The target is the medium/long-chain acyl-CoA thioesterase YigI.

Target sequence: MVPMHKAQDPHFVERVRASFARQPAMVLIGASMPVVEAGYTEIHLPHKPHITQQHGYIHGGVVGMIADSAAGYAASTLTAHETGVLTVEYKLNLLAPAEGQLLIAEGSVVRYGRTLIVTRAEVLAVKHGKKTLCALMQQTIMAVHGKKEKAPQDPLEERQTWNIRA

Starting nanobody, numbered sequentially along the chain: QVQLVETGGGLVQAGGSLRLSCAASGNIYRILMMGWYRQAPGKQRELVAAIFESGVINYADSVQGRFTISRDNAKNAVYLQMNSLTPEDTAVYFCNALIILKGHPRDVFEYWGQGTQVTVSS

The predicted pose of the binder on its target:
């Protein structure tokens, strides 16, 4: 029995997936988000040379990118459709080399408050069928509650509106 | 259990083509990655191509533009179309997969095929 978070927006899966699909940074590094649940997400990142540091491990900054987005989108799954999320701060601990075929960033909500949401991300390196915790993040997110959003009047403006960091 | 069965290897002249197939069967819930590694005599096993659950594809630099990986999700199968083959492509090719088993949703398991020989003559 897992702790139950309840989504306020019945269409949160579509909303969160659309937001992820518009994030150019995730496209650049080759990340995907195959799991989106109320209060929980997974971002998967295949190992590839253009995102590694000098010894062939995935760069710690890239590990941070997927942790940040997984935790942020986990929060976003619980917000109302007109409420955005903004990252206030996070702490990242790099615990082991990011090696193997795949990283999985598991983002989860620790506490959902009206103004502040506390989240966590665990990044698991998958090597030879074994998952190793290679990073841990705690993240503080501010909920930005809805005012009526101005309708987009420019296709470029619409694509850039609410590119909310996870 | 899961089995990976490879087919399609053999002998071909330089400049020729081959298509490798690999089908996964067994107690499969999700396939996170399927792909191909190869090992030439005296060398280490190296990635050739991998396709991930999302559709993201990785190729080794040495095969980019010549090889194409594809999949059939209904058959849990992956295919490697190898064009413009050179003797340097001669190796045993192994199918590889990262799989989540039914009943074990939090565990990732790695499986390998038995390997299929590809030999490219000049």
């Amino acid at each position: 029995m897992v702790p139950m978070h309840k989504a306020q927006d019945p269409h949160f899966v579509e909303r969160v997936r659309a937001s992820f699909a518009r994030q150019p940074a995730m496209v650049l590094i080759g990340a995907s988000m195959p799991v989106v649940e109320a209060g929980y997400t997974e971002i998967h990142l295949p190992h590839k040379p253009h995102i590694t540091q000098q010894h062939g491990y995935i760069h710690g900054g890239v590990v941070g990118m997927i942790a940040d987005s997984a935790a942020g989108y986990a929060a976003s799954t619980l917000t109302a459709h007109e409420t955005g999320v903004l990252t206030v701060e996070y702490k990242l601990n790099l615990l082991a080399p990011a090696e193997g075929q795949l990283l999985i960033a598991e983002g989860s909500v620790v506490r959902y408050g009206r103004t502040l949401i506390v989240t966590r991300a665990e990044v698991l390196a998958v090597k030879h069928g074994k998952k190793t915790l290679c990073a841990l993040m705690q993240q503080t997110i501010m909920a930005v509650h809805g005012k009526k959003e101005k309708a987009p009047q420019d296709p470029l403006e619409e694509r850039q509106t609410w590119n909310i960091r996870a | 259990q899961v089995q990976l069965v490879e087919t399609g290897g053999g002998l071909v002249q330089a400049g020729g083509s081959l298509r490798l197939s690999c089908a996964a069967s067994g107690n499969i819930y999700r396939i996170l990655m399927m792909g191909w590694y190869r090992q030439a005599p005296g060398k280490q096993r190296e990635l050739v191509a991998a396709i991930f659950e999302s559709g993201v594809i990785n190729y080794a630099d040495s095969v980019q533009g010549r090889f194409t990986i594809s999949r059939d999700n209904a058959k849990n199968a992956v295919y490697l179309q190898m064009n413009s083959l050179t003797p340097e492509d001669t190796a045993v090719y192994f199918c590889n997969a990262l799989i989540i088993l039914k009943g074990h949703p939090r565990d990732v398991f790695e499986y390998w095929g038995q390997g299929t020989q590809v030999t490219v003559s000049s």

All structures and binding changes here are computed predictions, not experimental observations.

What happens with Leu98Asn and Val108Ser in CDR3, where the leucine rests on target Gln101 and the valine on target Val126 and Lys131?

Prediction: A large loss, with no reliable bound structure. Small polar side chains probably cannot replace this hydrophobic packing. The starting design remains the baseline, the best so far, on which each mutant is built.

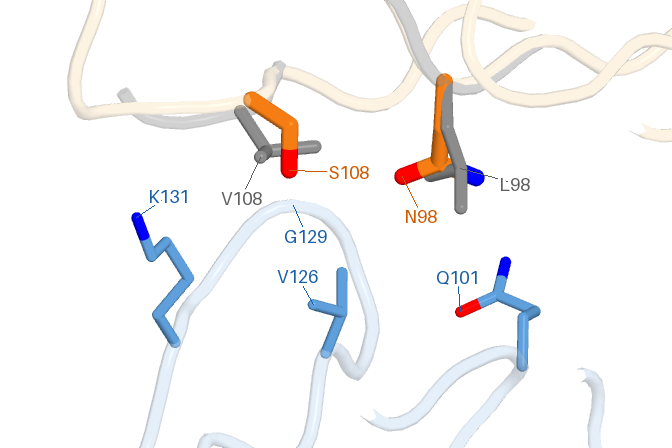
Leu98Asn and Val108Ser overlaid on the baseline pose near target Gln101, Val126 and Lys131, with old side chains gray, new ones orange and target residues blue. Here and below, any dashes link polar atoms that lie close in one sampled model; the discussion ignores those that don't recur across predictions.

How does Ser54Arg with Arg106Met fare, given that Ser54 in CDR2 grazes target Ser32 and the backbone of Arg106 in CDR3 hydrogen-bonds to target Lys131?

Prediction: The mutant is expected to be a much weaker binder and is dropped. Its placement is uncertain, and either substitution could be responsible.

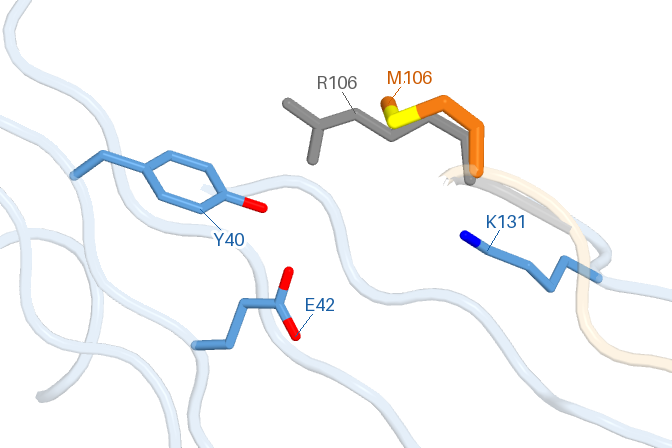
Arg106Met overlaid on the baseline pose near target Tyr40, Glu42 and Lys131.

What about Phe52Gln and Glu110Asp, where the CDR2 phenylalanine lies against target Pro46 and Leu102, and the CDR3 glutamate hydrogen-bonds to target Gln101 and His128?

Prediction: This is a far poorer predicted binder, with no dependable pose. Removing a ring from a nonpolar patch may be costly, though the shorter acid could also contribute.

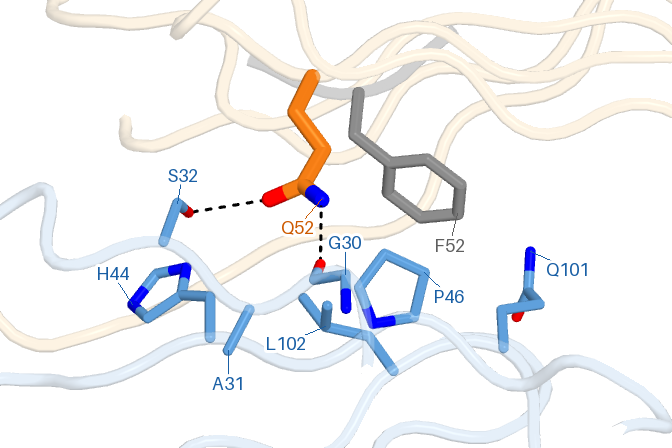
Phe52Gln near target Pro46, Gln101 and Leu102.

What does Phe52Tyr do at the same contact with target Pro46 and Leu102?

Prediction: It is predicted to strengthen binding and becomes the baseline. Tyr52 keeps both contacts, leans on target Gln101 and hydrogen-bonds to its backbone. The hydroxyl likely adds a polar anchor while the ring preserves the packing.

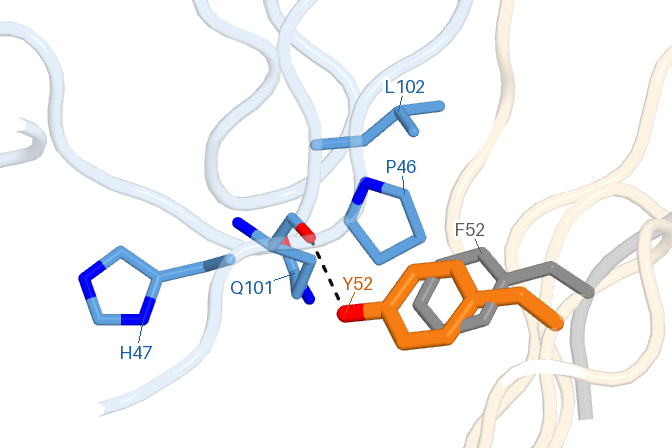
Phe52Tyr near target Pro46, Gln101 and Leu102.

How does Val56Ile affect a CDR2 position that touches target Gly30 and Pro46?

Prediction: A loss, so valine stays. Ile56 keeps Gly30 but leaves Pro46, suggesting a poorer fit for the longer side chain. Elsewhere, binder Asn96 gains a hydrogen bond to target Gln101, while binder Glu110 loses its bond to target His128.

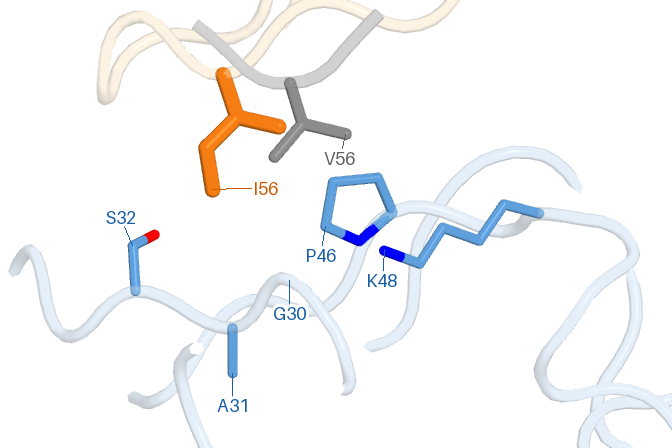
Val56Ile near target Gly30, Pro46 and Lys48.

What follows from Tyr52Phe and Ile57Thr in CDR2, where the tyrosine bonds to the backbone of target Gln101 and the isoleucine has no lasting contact?

Prediction: Expect a weaker binder; the baseline stands. Phe52 retains only target Pro46 and Leu102, and Thr57 stays off the target. The missing hydroxyl is the likely cause, since adding it alone helped.

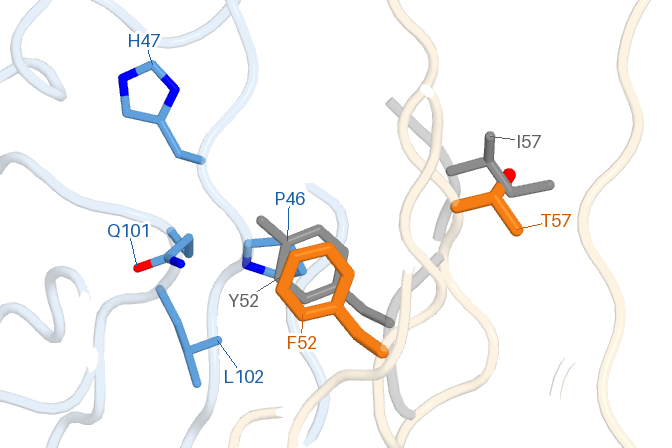
Tyr52Phe and Ile57Thr, with target Pro46, Gln101 and Leu102.

And if Tyr52Phe is paired with Met33Arg, at a CDR1 position that only brushes target Gln101?

Prediction: The pair is predicted to weaken binding greatly, and no credible pose emerges. The starting design bound in the model with Phe52, so the long, charged Arg33 probably adds to the damage.

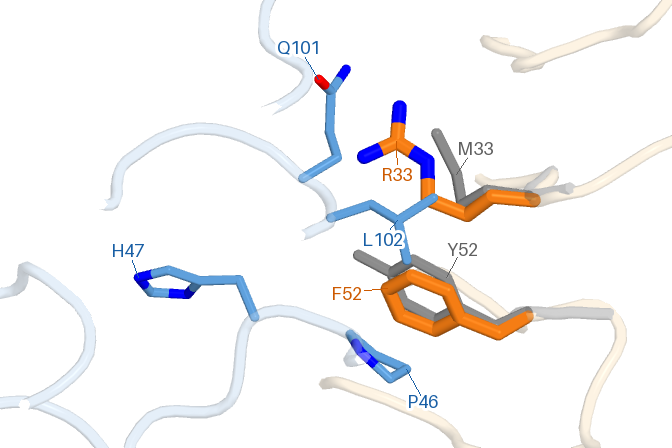
Tyr52Phe and Met33Arg overlaid on the baseline pose near target Pro46, Gln101 and Leu102.

What is the effect of Leu32Val in CDR1, where the leucine sits against target Leu102?

Prediction: The mutant is a poorer predicted binder and is set aside. Val32 still touches Leu102, and binder Arg106 even gains a salt bridge to target Glu37, so the contacts do not explain the result.

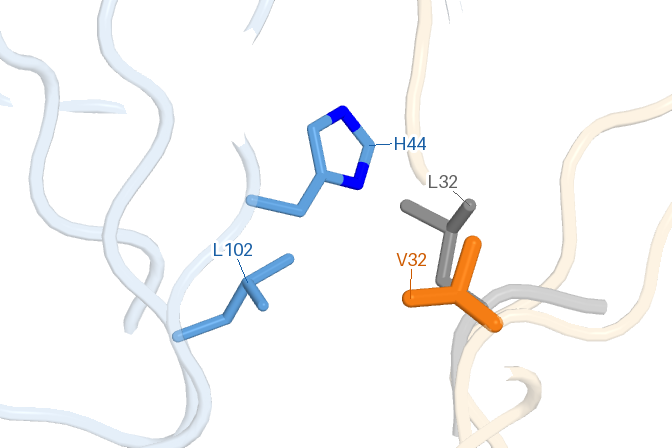
Leu32Val near target His44 and Leu102.

What comes of Met33Tyr with Glu110Asp, where the methionine skims target Gln101 and the glutamate bonds to target Gln101 and His128?

Prediction: A gain, and both substitutions enter the baseline. Tyr33 presses on Gln101, while Asp110 keeps only the His128 interactions. Binder Asn96 now bonds to Gln101, and binder Tyr37 and Leu98 reach His128. In exchange, binder Leu32 and Tyr52 leave target Leu102, and Val56 leaves target Gly30. A closer fit around Gln101 and His128 may outweigh those losses, but neither substitution can be credited alone.

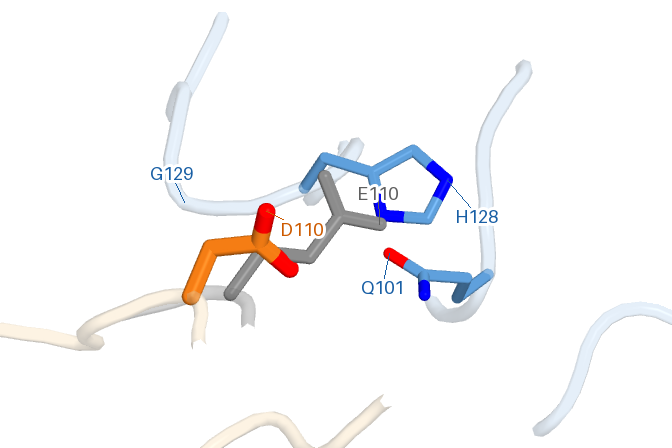
Glu110Asp near target Gln101, His128 and Gly129.

How do Leu32Glu and Leu98Ala perform, with Leu32 now on target His44 and Leu98 on target Gln101 and His128?

Prediction: This is expected to be a far weaker binder and is discarded. Glu32 bonds to His44 and touches target Leu102, but Ala98 loses hold of the target. Binder Asn96 and Asp110 lose their hydrogen bonds, despite new contacts from binder Arg30, Tyr33 and Arg106. Alanine may leave a gap that loosens the neighbouring residues.

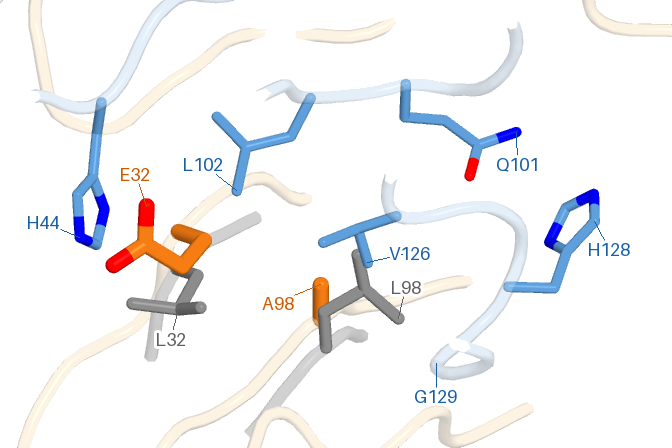
Leu32Glu and Leu98Ala near target His44, Gln101 and His128.

What does Arg106Val do to a residue that bonds to target Lys131 through its backbone?

Prediction: A large loss, with no trustworthy pose, so arginine stays. A backbone bond alone does not explain this. Arginine's reach and charge may matter near target Glu37, which would fit the earlier methionine mutant too.

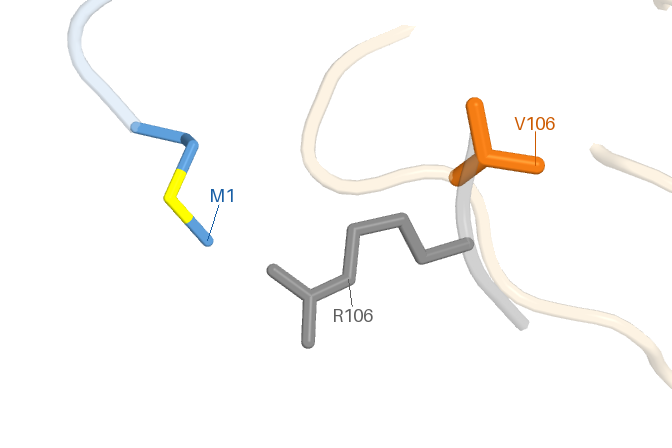
Arg106Val overlaid on the baseline pose, with target Met1.

What happens with Asn96Arg in CDR3, where the asparagine hydrogen-bonds to target Gln101?

Prediction: It is a much poorer predicted binder, without a settled pose, and asparagine is kept. Arginine can donate hydrogen bonds but is probably too long for this spot.

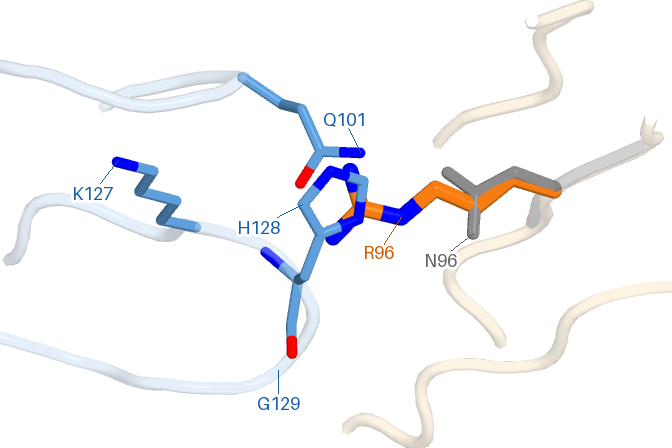
Asn96Arg overlaid on the baseline pose near target Gln101, Lys127 and His128.

What about Tyr33Asp and Leu98Ser, where both old residues lie against target Gln101 and the leucine also meets target His128?

Prediction: Together they are predicted to weaken binding sharply, leaving no reliable structure. Both replace a bulky side chain with a small polar one, likely stripping the packing around Gln101.

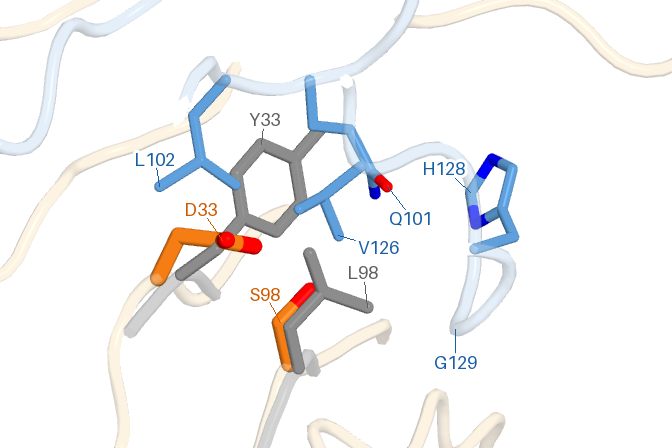
Tyr33Asp and Leu98Ser overlaid on the baseline pose near target Gln101, Val126 and His128.

How does Glu53Thr fare in CDR2, where the glutamate lightly touches target Pro34 and His44?

Prediction: A loss, and the baseline is unchanged. Thr53 makes no persistent contact. Glutamate's length or charge may help near the histidine, though such light contacts offer little evidence.

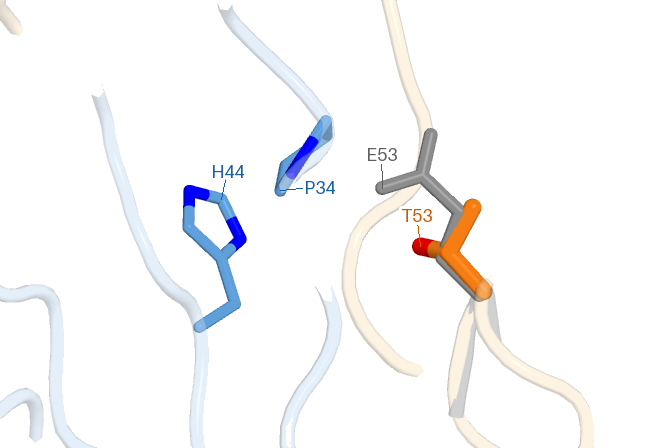
Glu53Thr near target Pro34 and His44.

What follows from Leu32Ile and Leu98Met, replacing the leucine on target His44 and the one on target Gln101 and His128?

Prediction: Expect a much weaker binder; neither substitution is kept. Ile32 moves to target Leu102, Met98 trades His128 for target Val126, and binder Asn96 loses its bond to Gln101. Both positions stay hydrophobic, so side-chain shape probably matters.

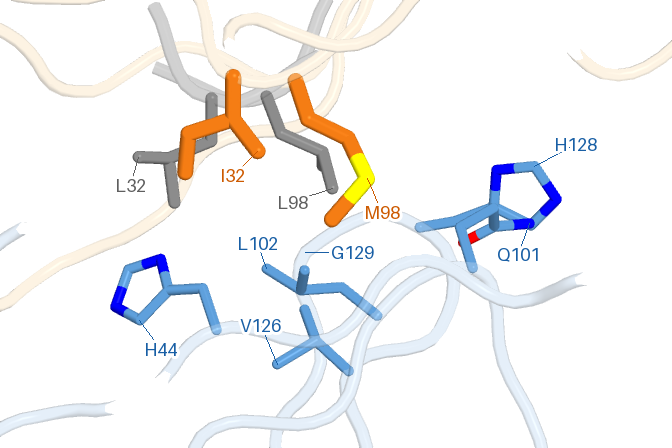
Leu32Ile and Leu98Met near target His44, Gln101, Leu102 and Val126.

How do Leu98Ile and Ile100Lys compare in CDR3, where Leu98 touches target Gln101 and His128 and Ile100 has no stable contact?

Prediction: This is a better predicted binder and becomes the baseline. Ile98 sits on target Gln101 and Val126, and Lys100 forms a salt bridge with target Glu42. Binder Arg106 also pairs with target Glu37 and rests on target Tyr40. Matching positive charges to this acidic patch is a plausible reason, although the substitutions are not tested separately.

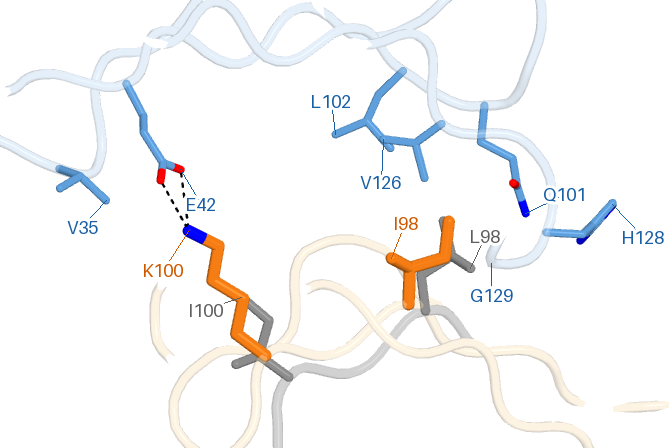
Leu98Ile and Ile100Lys near target Glu42, Gln101 and Val126.

What results from Ser54Tyr and Asn58Asp in CDR2, where the serine grazes target Ser32 and Pro46 and the asparagine bonds to the backbone of target His47?

Prediction: A large loss, so the baseline holds. Tyr54 settles on target Ser32 and Pro34, and the backbone of binder Ile57 bonds to target Lys48. However, Asp58 only brushes Lys48, and binder Asn96 loses its bond to target Gln101. Aspartate lacks asparagine's side-chain donor, which may explain the missing His47 bond.

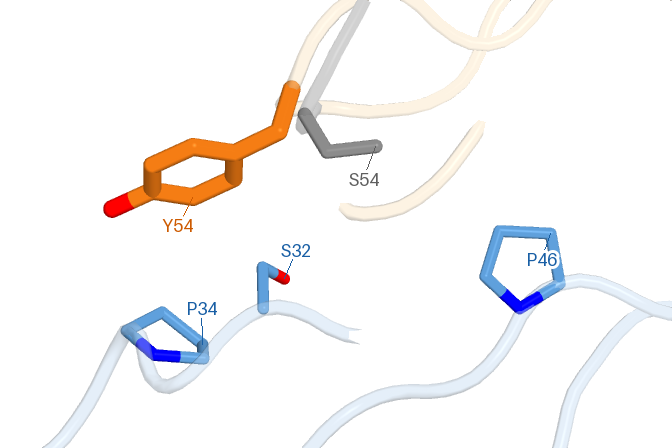
Ser54Tyr near target Ser32, Pro34 and Pro46.

What does Asn58Trp do at the position that bonds to the backbone of target His47?

Prediction: It is predicted to weaken binding and is not kept. Trp58 finds no lasting contact, and binder Asn96 again loses its bond to target Gln101, though binder Val108 gains target Gly129. As with aspartate, losing the small amide probably removes an anchor.

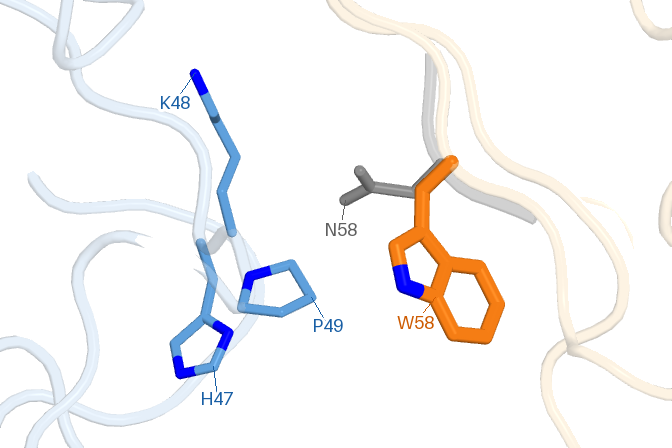
Asn58Trp near target His47, Lys48 and Pro49.

The best design overall carries Met33Tyr, Phe52Tyr, Leu98Ile, Ile100Lys and Glu110Asp. It has a confidently modelled interface and is expected to be a much stronger binder than the start.

Final sequence: QVQLVETGGGLVQAGGSLRLSCAASGNIYRILYMGWYRQAPGKQRELVAAIYESGVINYADSVQGRFTISRDNAKNAVYLQMNSLTPEDTAVYFCNAIIKLKGHPRDVFDYWGQGTQVTVSS

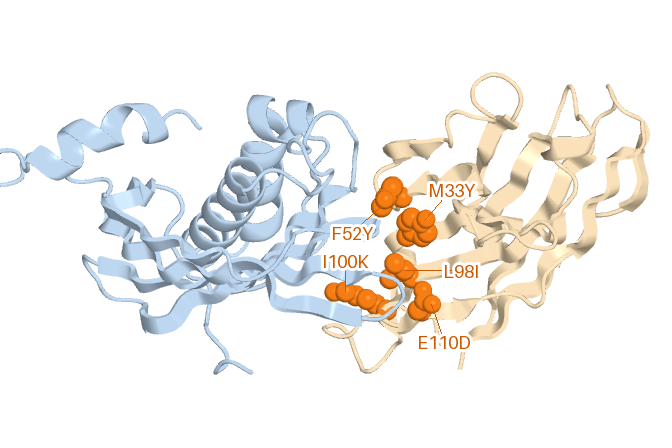
The final complex, with the target pale blue, the binder pale orange and side chains that differ from the start as orange spheres.

The predictions favor a binder that surrounds target Gln101, with tyrosines at binder positions 33 and 52, a compact amide at 96 and a branched hydrophobic side chain at 98. Binder Tyr52 and Val56 cover target Pro46, Asn58 bonds to the backbone of target His47, and Leu32 lies on target His44 and Leu102. Binder Tyr37, Asp110 and Trp112 gather around target His128, while Val108 covers target Val126 and Lys131. Long, positive side chains at binder positions 100 and 106 suit target Glu42 and Glu37.

The predictions disfavor arginine at binder position 96 and probably 33, and replacing Leu32, Glu53, Val56, Asn58 or Arg106 with the residues tried. Small side chains at 98 also look unfavorable, though they appear only in paired substitutions. A new contact does not guarantee a predicted gain, especially when it comes at the cost of an existing anchor.